The target is an LprI family lysozyme inhibitor from Klebsiella pneumoniae, or possibly one domain of it. Its site is mostly helical and includes some loop residues, offering a mix of hydrophobic, polar and charged side chains.

Target sequence: MKISTMIIALLFVLINKTATAAENNFDCVKDSTTQMQIDSCASDKYKQTDKEMNELYFKLNSTLKNENLKQKSLLQSQRNWLKTRDSDCQLYTTISGGGSINNFIKLECLSEKTILRINFLKSLYKCETMPNEC

The starting binder is a helical minibinder of 66 residues: EDEELYIEFARMFRFFIRQYLKNGSLSPREQRLFRALIRLYRKAEKAGSYGAVAEDFAKLMKEARQ

All structures and binding effects here come from computation, not laboratory measurement. Each mutant is made from the best design so far, which I call the working design, and compared with it.

The first mutant is Y6F, on binder helix 1. Y6 lies against target Q35, I38, D39 and I101 and hydrogen bonds to D39. When Y6F is introduced, predicted binding declines. Phenylalanine touches Q35, S100 and I101 but loses I38 and D39, so the hydroxyl probably anchors the ring to the target's aspartate.

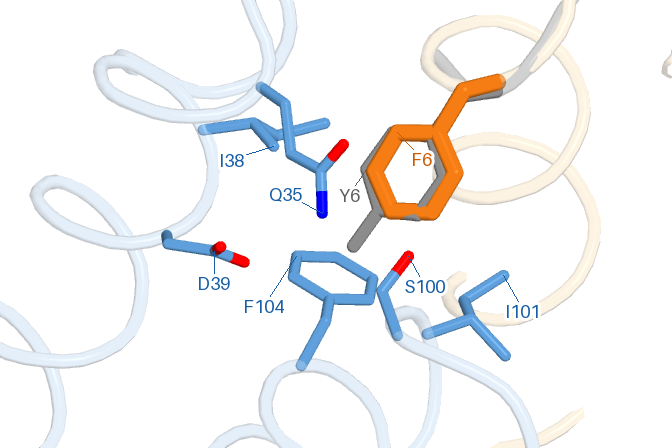
Y6F near target Q35, D39 and I101, with the old side chain gray, the new one orange and target residues blue. Throughout, dashed lines are the polar contacts of just the one model drawn; the discussion ignores those that don't recur across predictions.

F9Q changes a helix 1 residue that only grazes target I101. Scored against the target, this mutant shows a large predicted loss in affinity. No reliable bound structure emerges. So faint a contact hardly explains that, and F9 may instead support the binder's own fold.

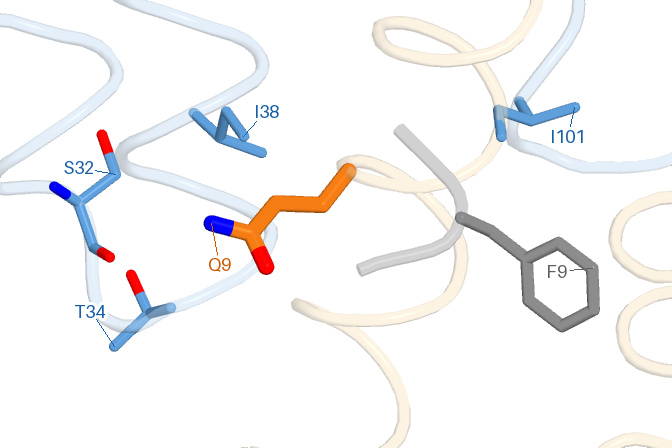
F9Q overlaid on the working design's pose, near target I38 and I101.

A10E and L21M come together on helix 1, where A10 rests on target F104 and L21 on target C109, E112 and K113. The sequence containing both is predicted to bind much more loosely, with no dependable pose. Pushing a carboxylate against F104 could be costly, but the edits cannot be separated.

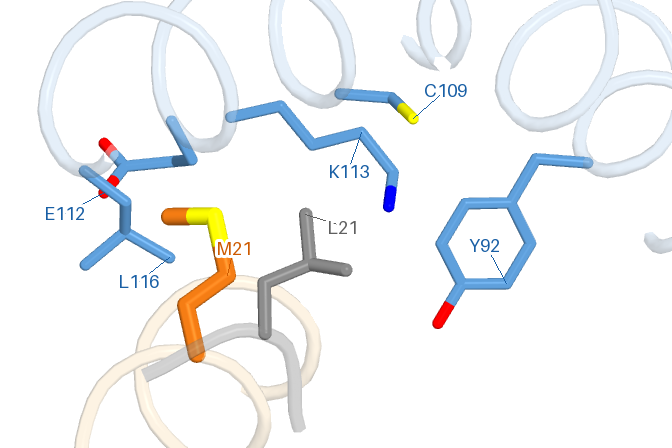
L21M overlaid on the working design's pose, near target C109, E112 and K113.

Y20F and Y41F remove two hydroxyls. Y20 brushes target Y92, while Y41, on helix 2, contacts target S96 and I101 and hydrogen bonds to the I101 backbone. The predicted effect on binding is negative. F20 settles against Y92, but F41 keeps only its I101 packing, and binder Y6 loses target D39. The missing hydrogen bonds are a plausible cause, though neither edit is tested alone.

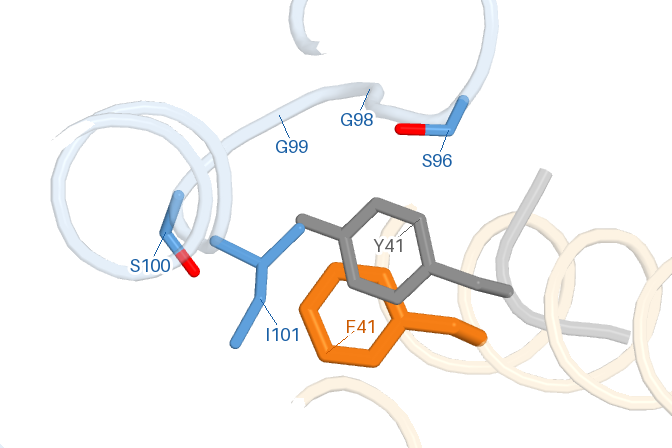
Y41F beside target S96, S100 and I101.

What is modeled next is Y50Q, at a helix 3 residue that just reaches target S100. It appears to impair binding severely, and the complex cannot be placed with confidence. The interface contacts offer little explanation, so perhaps the ring helps hold the binder's helices together.

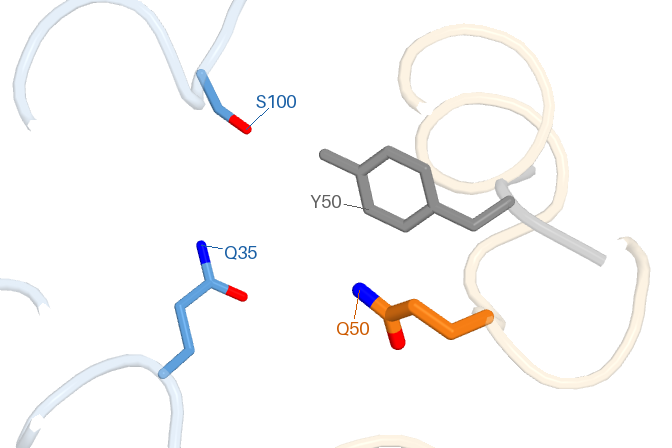
Y50Q with target Q35 and S100.

K22R alters a helix 1 lysine that has no consistent target partner. When it goes into the working design, predicted binding improves. R22 forms a salt bridge with target E112, and binder R18 gains one with target E108. Arginine's longer reach and broad charged group probably suit this acidic patch better than lysine. The K22R mutant becomes the working design.

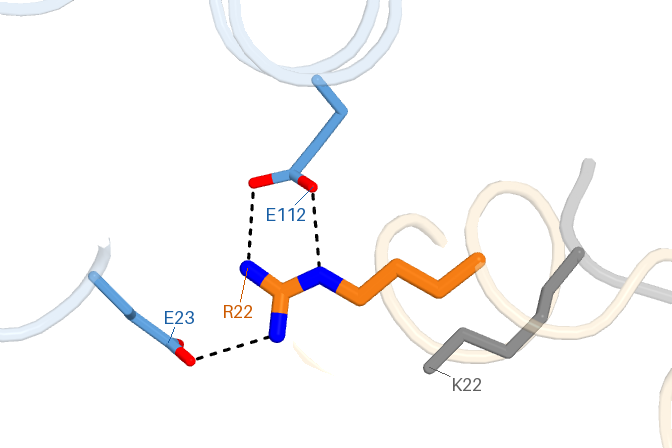
K22R with target E23 and E112.

Y6F returns alongside R42Q. Y6 still hydrogen bonds to target D39, and R42, on helix 2, to the backbone of target I95. Scored against the target, the pair gives a steep predicted drop in affinity and no trustworthy pose. Both edits alter hydrogen bond donors, which may loosen two helices at once.

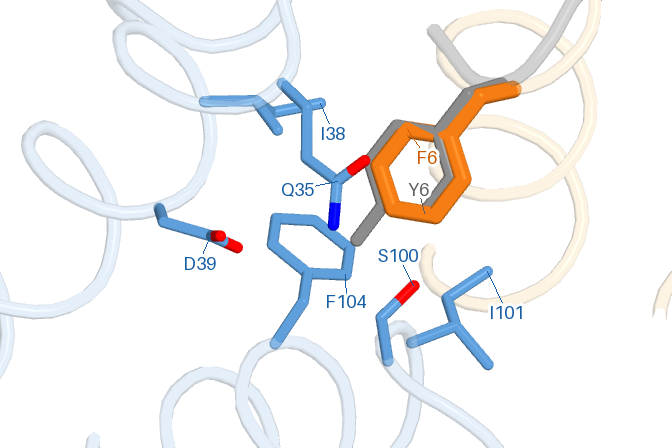
Y6F near target Q35, D39 and I101.

Now R42Q is tried alone, changing just the arginine that bonds to the target I95 backbone. This sequence is predicted to bind far more loosely. Q42 makes no lasting contact, and binder I38 also comes off I95. Arginine's length or charge seems important for holding helix 2 here.

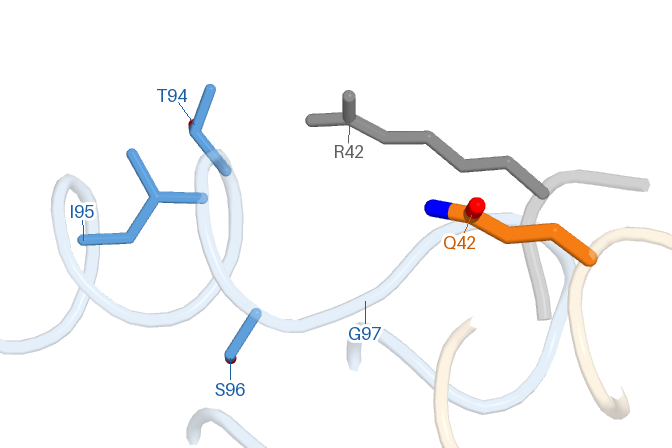
R42Q beside target T94, I95 and S96.

R22K with R42Q replaces the arginines that engage target E112 and I95, respectively. The computed effect on binding is strongly negative. K22 has no stable partner, and the bridge from binder R18 to target E108 disappears. This time Q42 does bond to the I95 backbone and touches target S96, which suggests that this hydrogen bond alone is not enough.

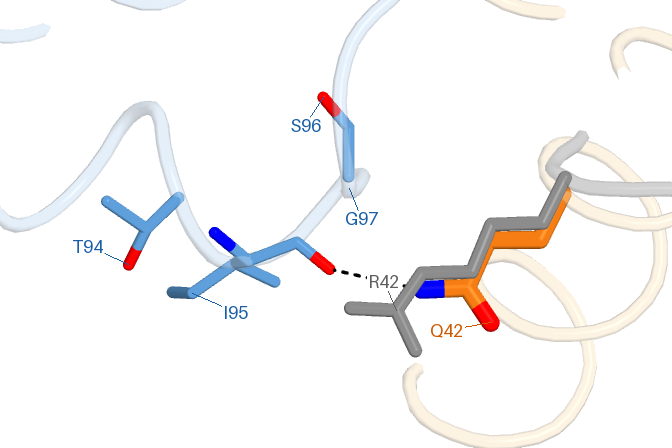
R42Q from the double mutant, with target I95, S96 and G97.

Y6V and F9L shrink two aromatics: Y6, with its target D39 bond and packing on Q35, I38 and I101, and F9, at the fringe of I101. In the model, they appear to impair binding badly, leaving no convincing complex. Their shares are unknown, but the result fits the earlier hints that both rings matter.

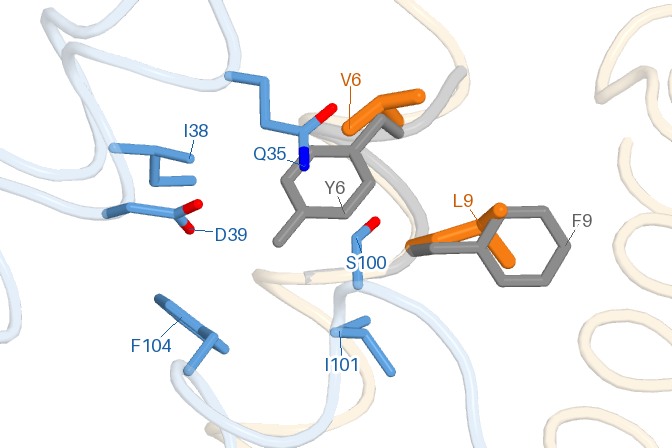
Y6V and F9L overlaid on the working design's pose, near target I38, D39 and I101.

E3A and R14M each remove a charge from helix 1. E3 touches target T34 and hydrogen bonds to the Q35 backbone. R14 forms a salt bridge with target D27 and lies across V29, F104 and E108. When both edits are introduced, predicted binding declines. M14 preserves the packing without the bridge, and A3 only skims target T33. Either lost polar contact could be responsible.

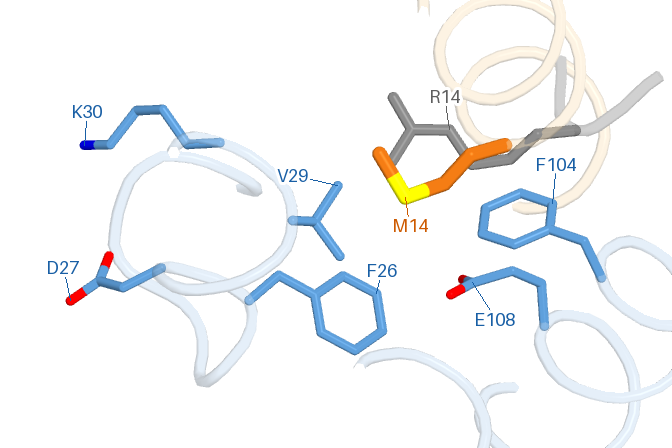
R14M among target D27, V29, F104 and E108.

R22L and F34Y change the arginine paired with target E112 and a helix 2 ring resting on target I95. This mutant shows a large computed loss in affinity. Y34 trades I95 for packing and a hydrogen bond with target Y92. L22 finds no partner, and binder R18 loses its bridge to target E108. The new bond apparently cannot offset these losses, whichever edit matters more.

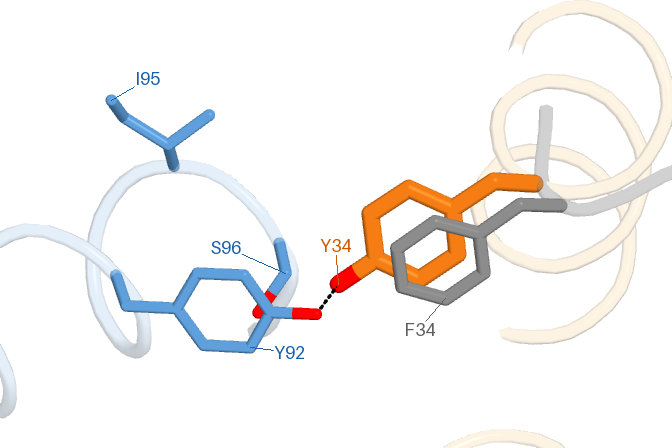
F34Y with target Y92, I95 and S96.

E3D shortens the acid that touches target T34 and bonds to the Q35 backbone. The sequence containing it is predicted to bind about as tightly as before. D3 keeps both contacts, and binder Y6 regains packing on target D39. Either acid seems able to reach that backbone. The working design stays as it is.

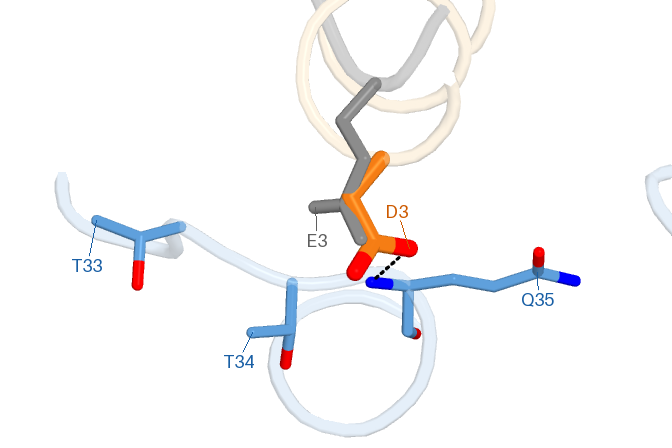
E3D beside target T33, T34 and Q35.

Next, E3D is combined with L21I. E3 has those same contacts, and L21 currently touches target C109 and E112. The predicted effect on binding is positive. I21 adds target Y92 and K113, while binder R22 now also packs against E112. Since E3D alone is neutral, L21I is the likely source of the gain, perhaps because branching near the backbone fits this surface better. Both edits join the working design.

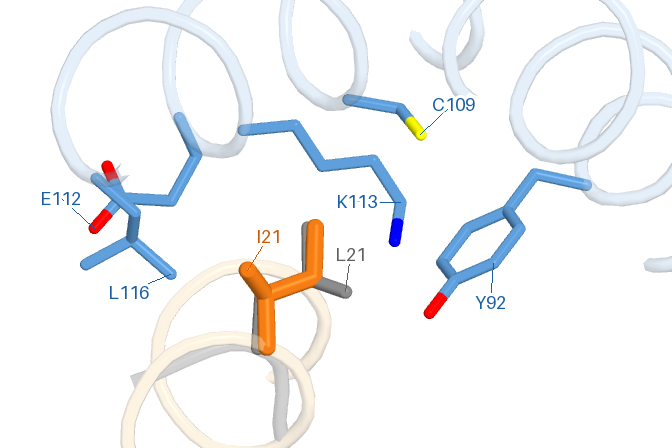
L21I among target Y92, C109, E112 and K113.

On helix 2, the mutant modeled is I38W with R42M. Binder I38 touches target I95, and R42 bonds to the I95 backbone and contacts target S96. The pair appears to impair binding. W38 reaches target S96 and I105, but M42 merely brushes S96, and binder F34 loses I95. Methionine cannot donate arginine's hydrogen bond, and the bulky tryptophan may also displace neighbors.

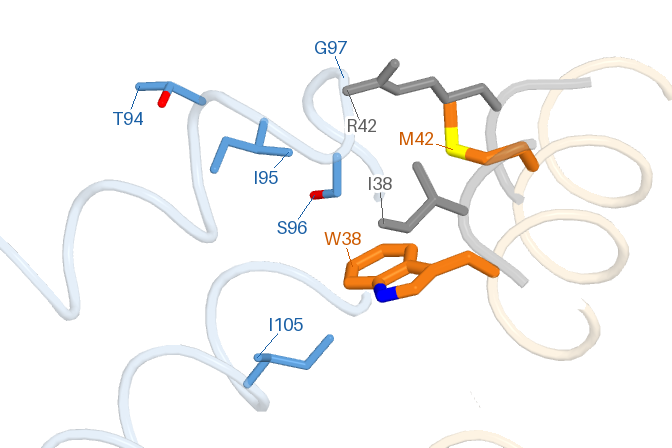
R42M and I38W near target I95, S96 and I105.

I17L and Y20M change two helix 1 residues that contact target Y92, with I17 also touching target I105. When they enter the working design, predicted binding falls sharply, and no credible pose is found. Both replacements are hydrophobic, so shape probably matters here, though either edit could dominate.

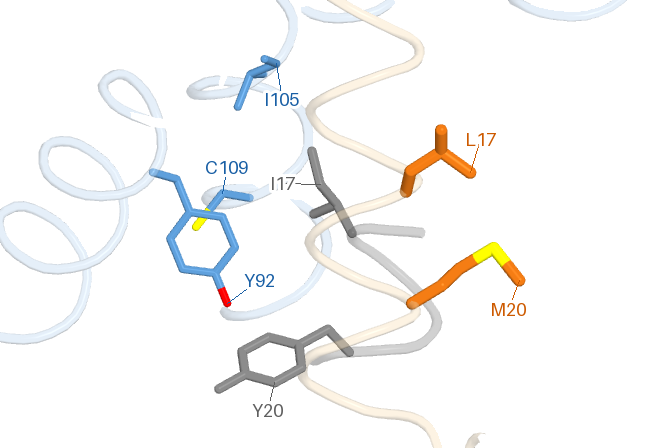
I17L and Y20M overlaid on the working design's pose, near target Y92 and I105.

I21G removes the side chain that spans target Y92, C109, E112 and K113. Scored against the target, it gives a predicted loss in affinity. G21 only grazes target L116, and binder Y20 loses Y92. Glycine leaves the patch uncovered and may also weaken the helix.

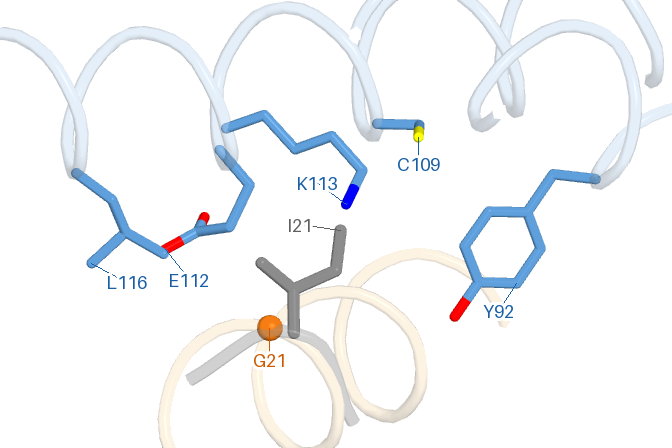
I21G with target Y92, C109, K113 and L116.

I17M and I21L replace the isoleucine on target Y92 and I105 and the one on Y92, C109, E112 and K113. The sequence containing both is predicted to bind more loosely. M17 keeps Y92 but swaps I105 for target E108 and C109, while L21 retains only C109 and E112. This agrees with the earlier preference for isoleucine at 21, leaving the role of M17 uncertain.

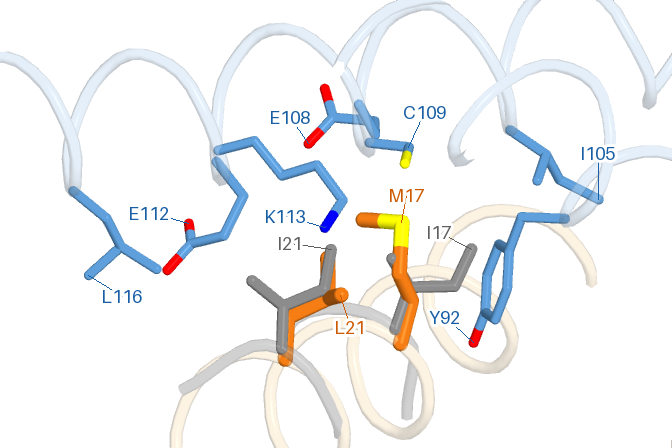
I21L and I17M near target Y92, I105, C109 and E112.

The best design overall carries E3D, L21I and K22R. It is predicted to bind far better than the starting binder, with a confidently modeled interface.

Final sequence: EDDELYIEFARMFRFFIRQYIRNGSLSPREQRLFRALIRLYRKAEKAGSYGAVAEDFAKLMKEARQ

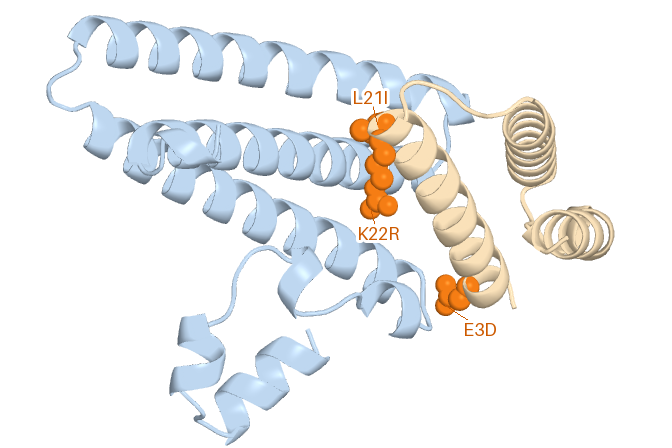
The final complex, with the target pale blue, the binder pale orange and the side chains changed from the start as orange spheres.

For this target, the predictions favor a long helix with a hydrophobic middle and polar anchors toward each end. At one end, binder position 3 takes either acid to meet the target Q35 backbone, and position 6 prefers tyrosine for target D39. In the middle, binder A10, F13 and I17 cover target F104, I101, I105 and Y92, although none is tested alone, and isoleucine is the best residue tried at 21. Binder arginines 14, 18 and 22 pair with target D27 and E112, with the clearest evidence at 22, where arginine beats lysine.

On helix 2, the predictions favor keeping F34 and I38 against target I95, and Y41 and R42 for hydrogen bonds to the target backbone. They argue against glutamine at 42, glycine at 21, removing the Y6 hydroxyl and, less certainly, putting a charge at 10. They also favor leaving binder F9 and Y50 aromatic, since glutamine at either position is very costly in the model despite how little they touch the target.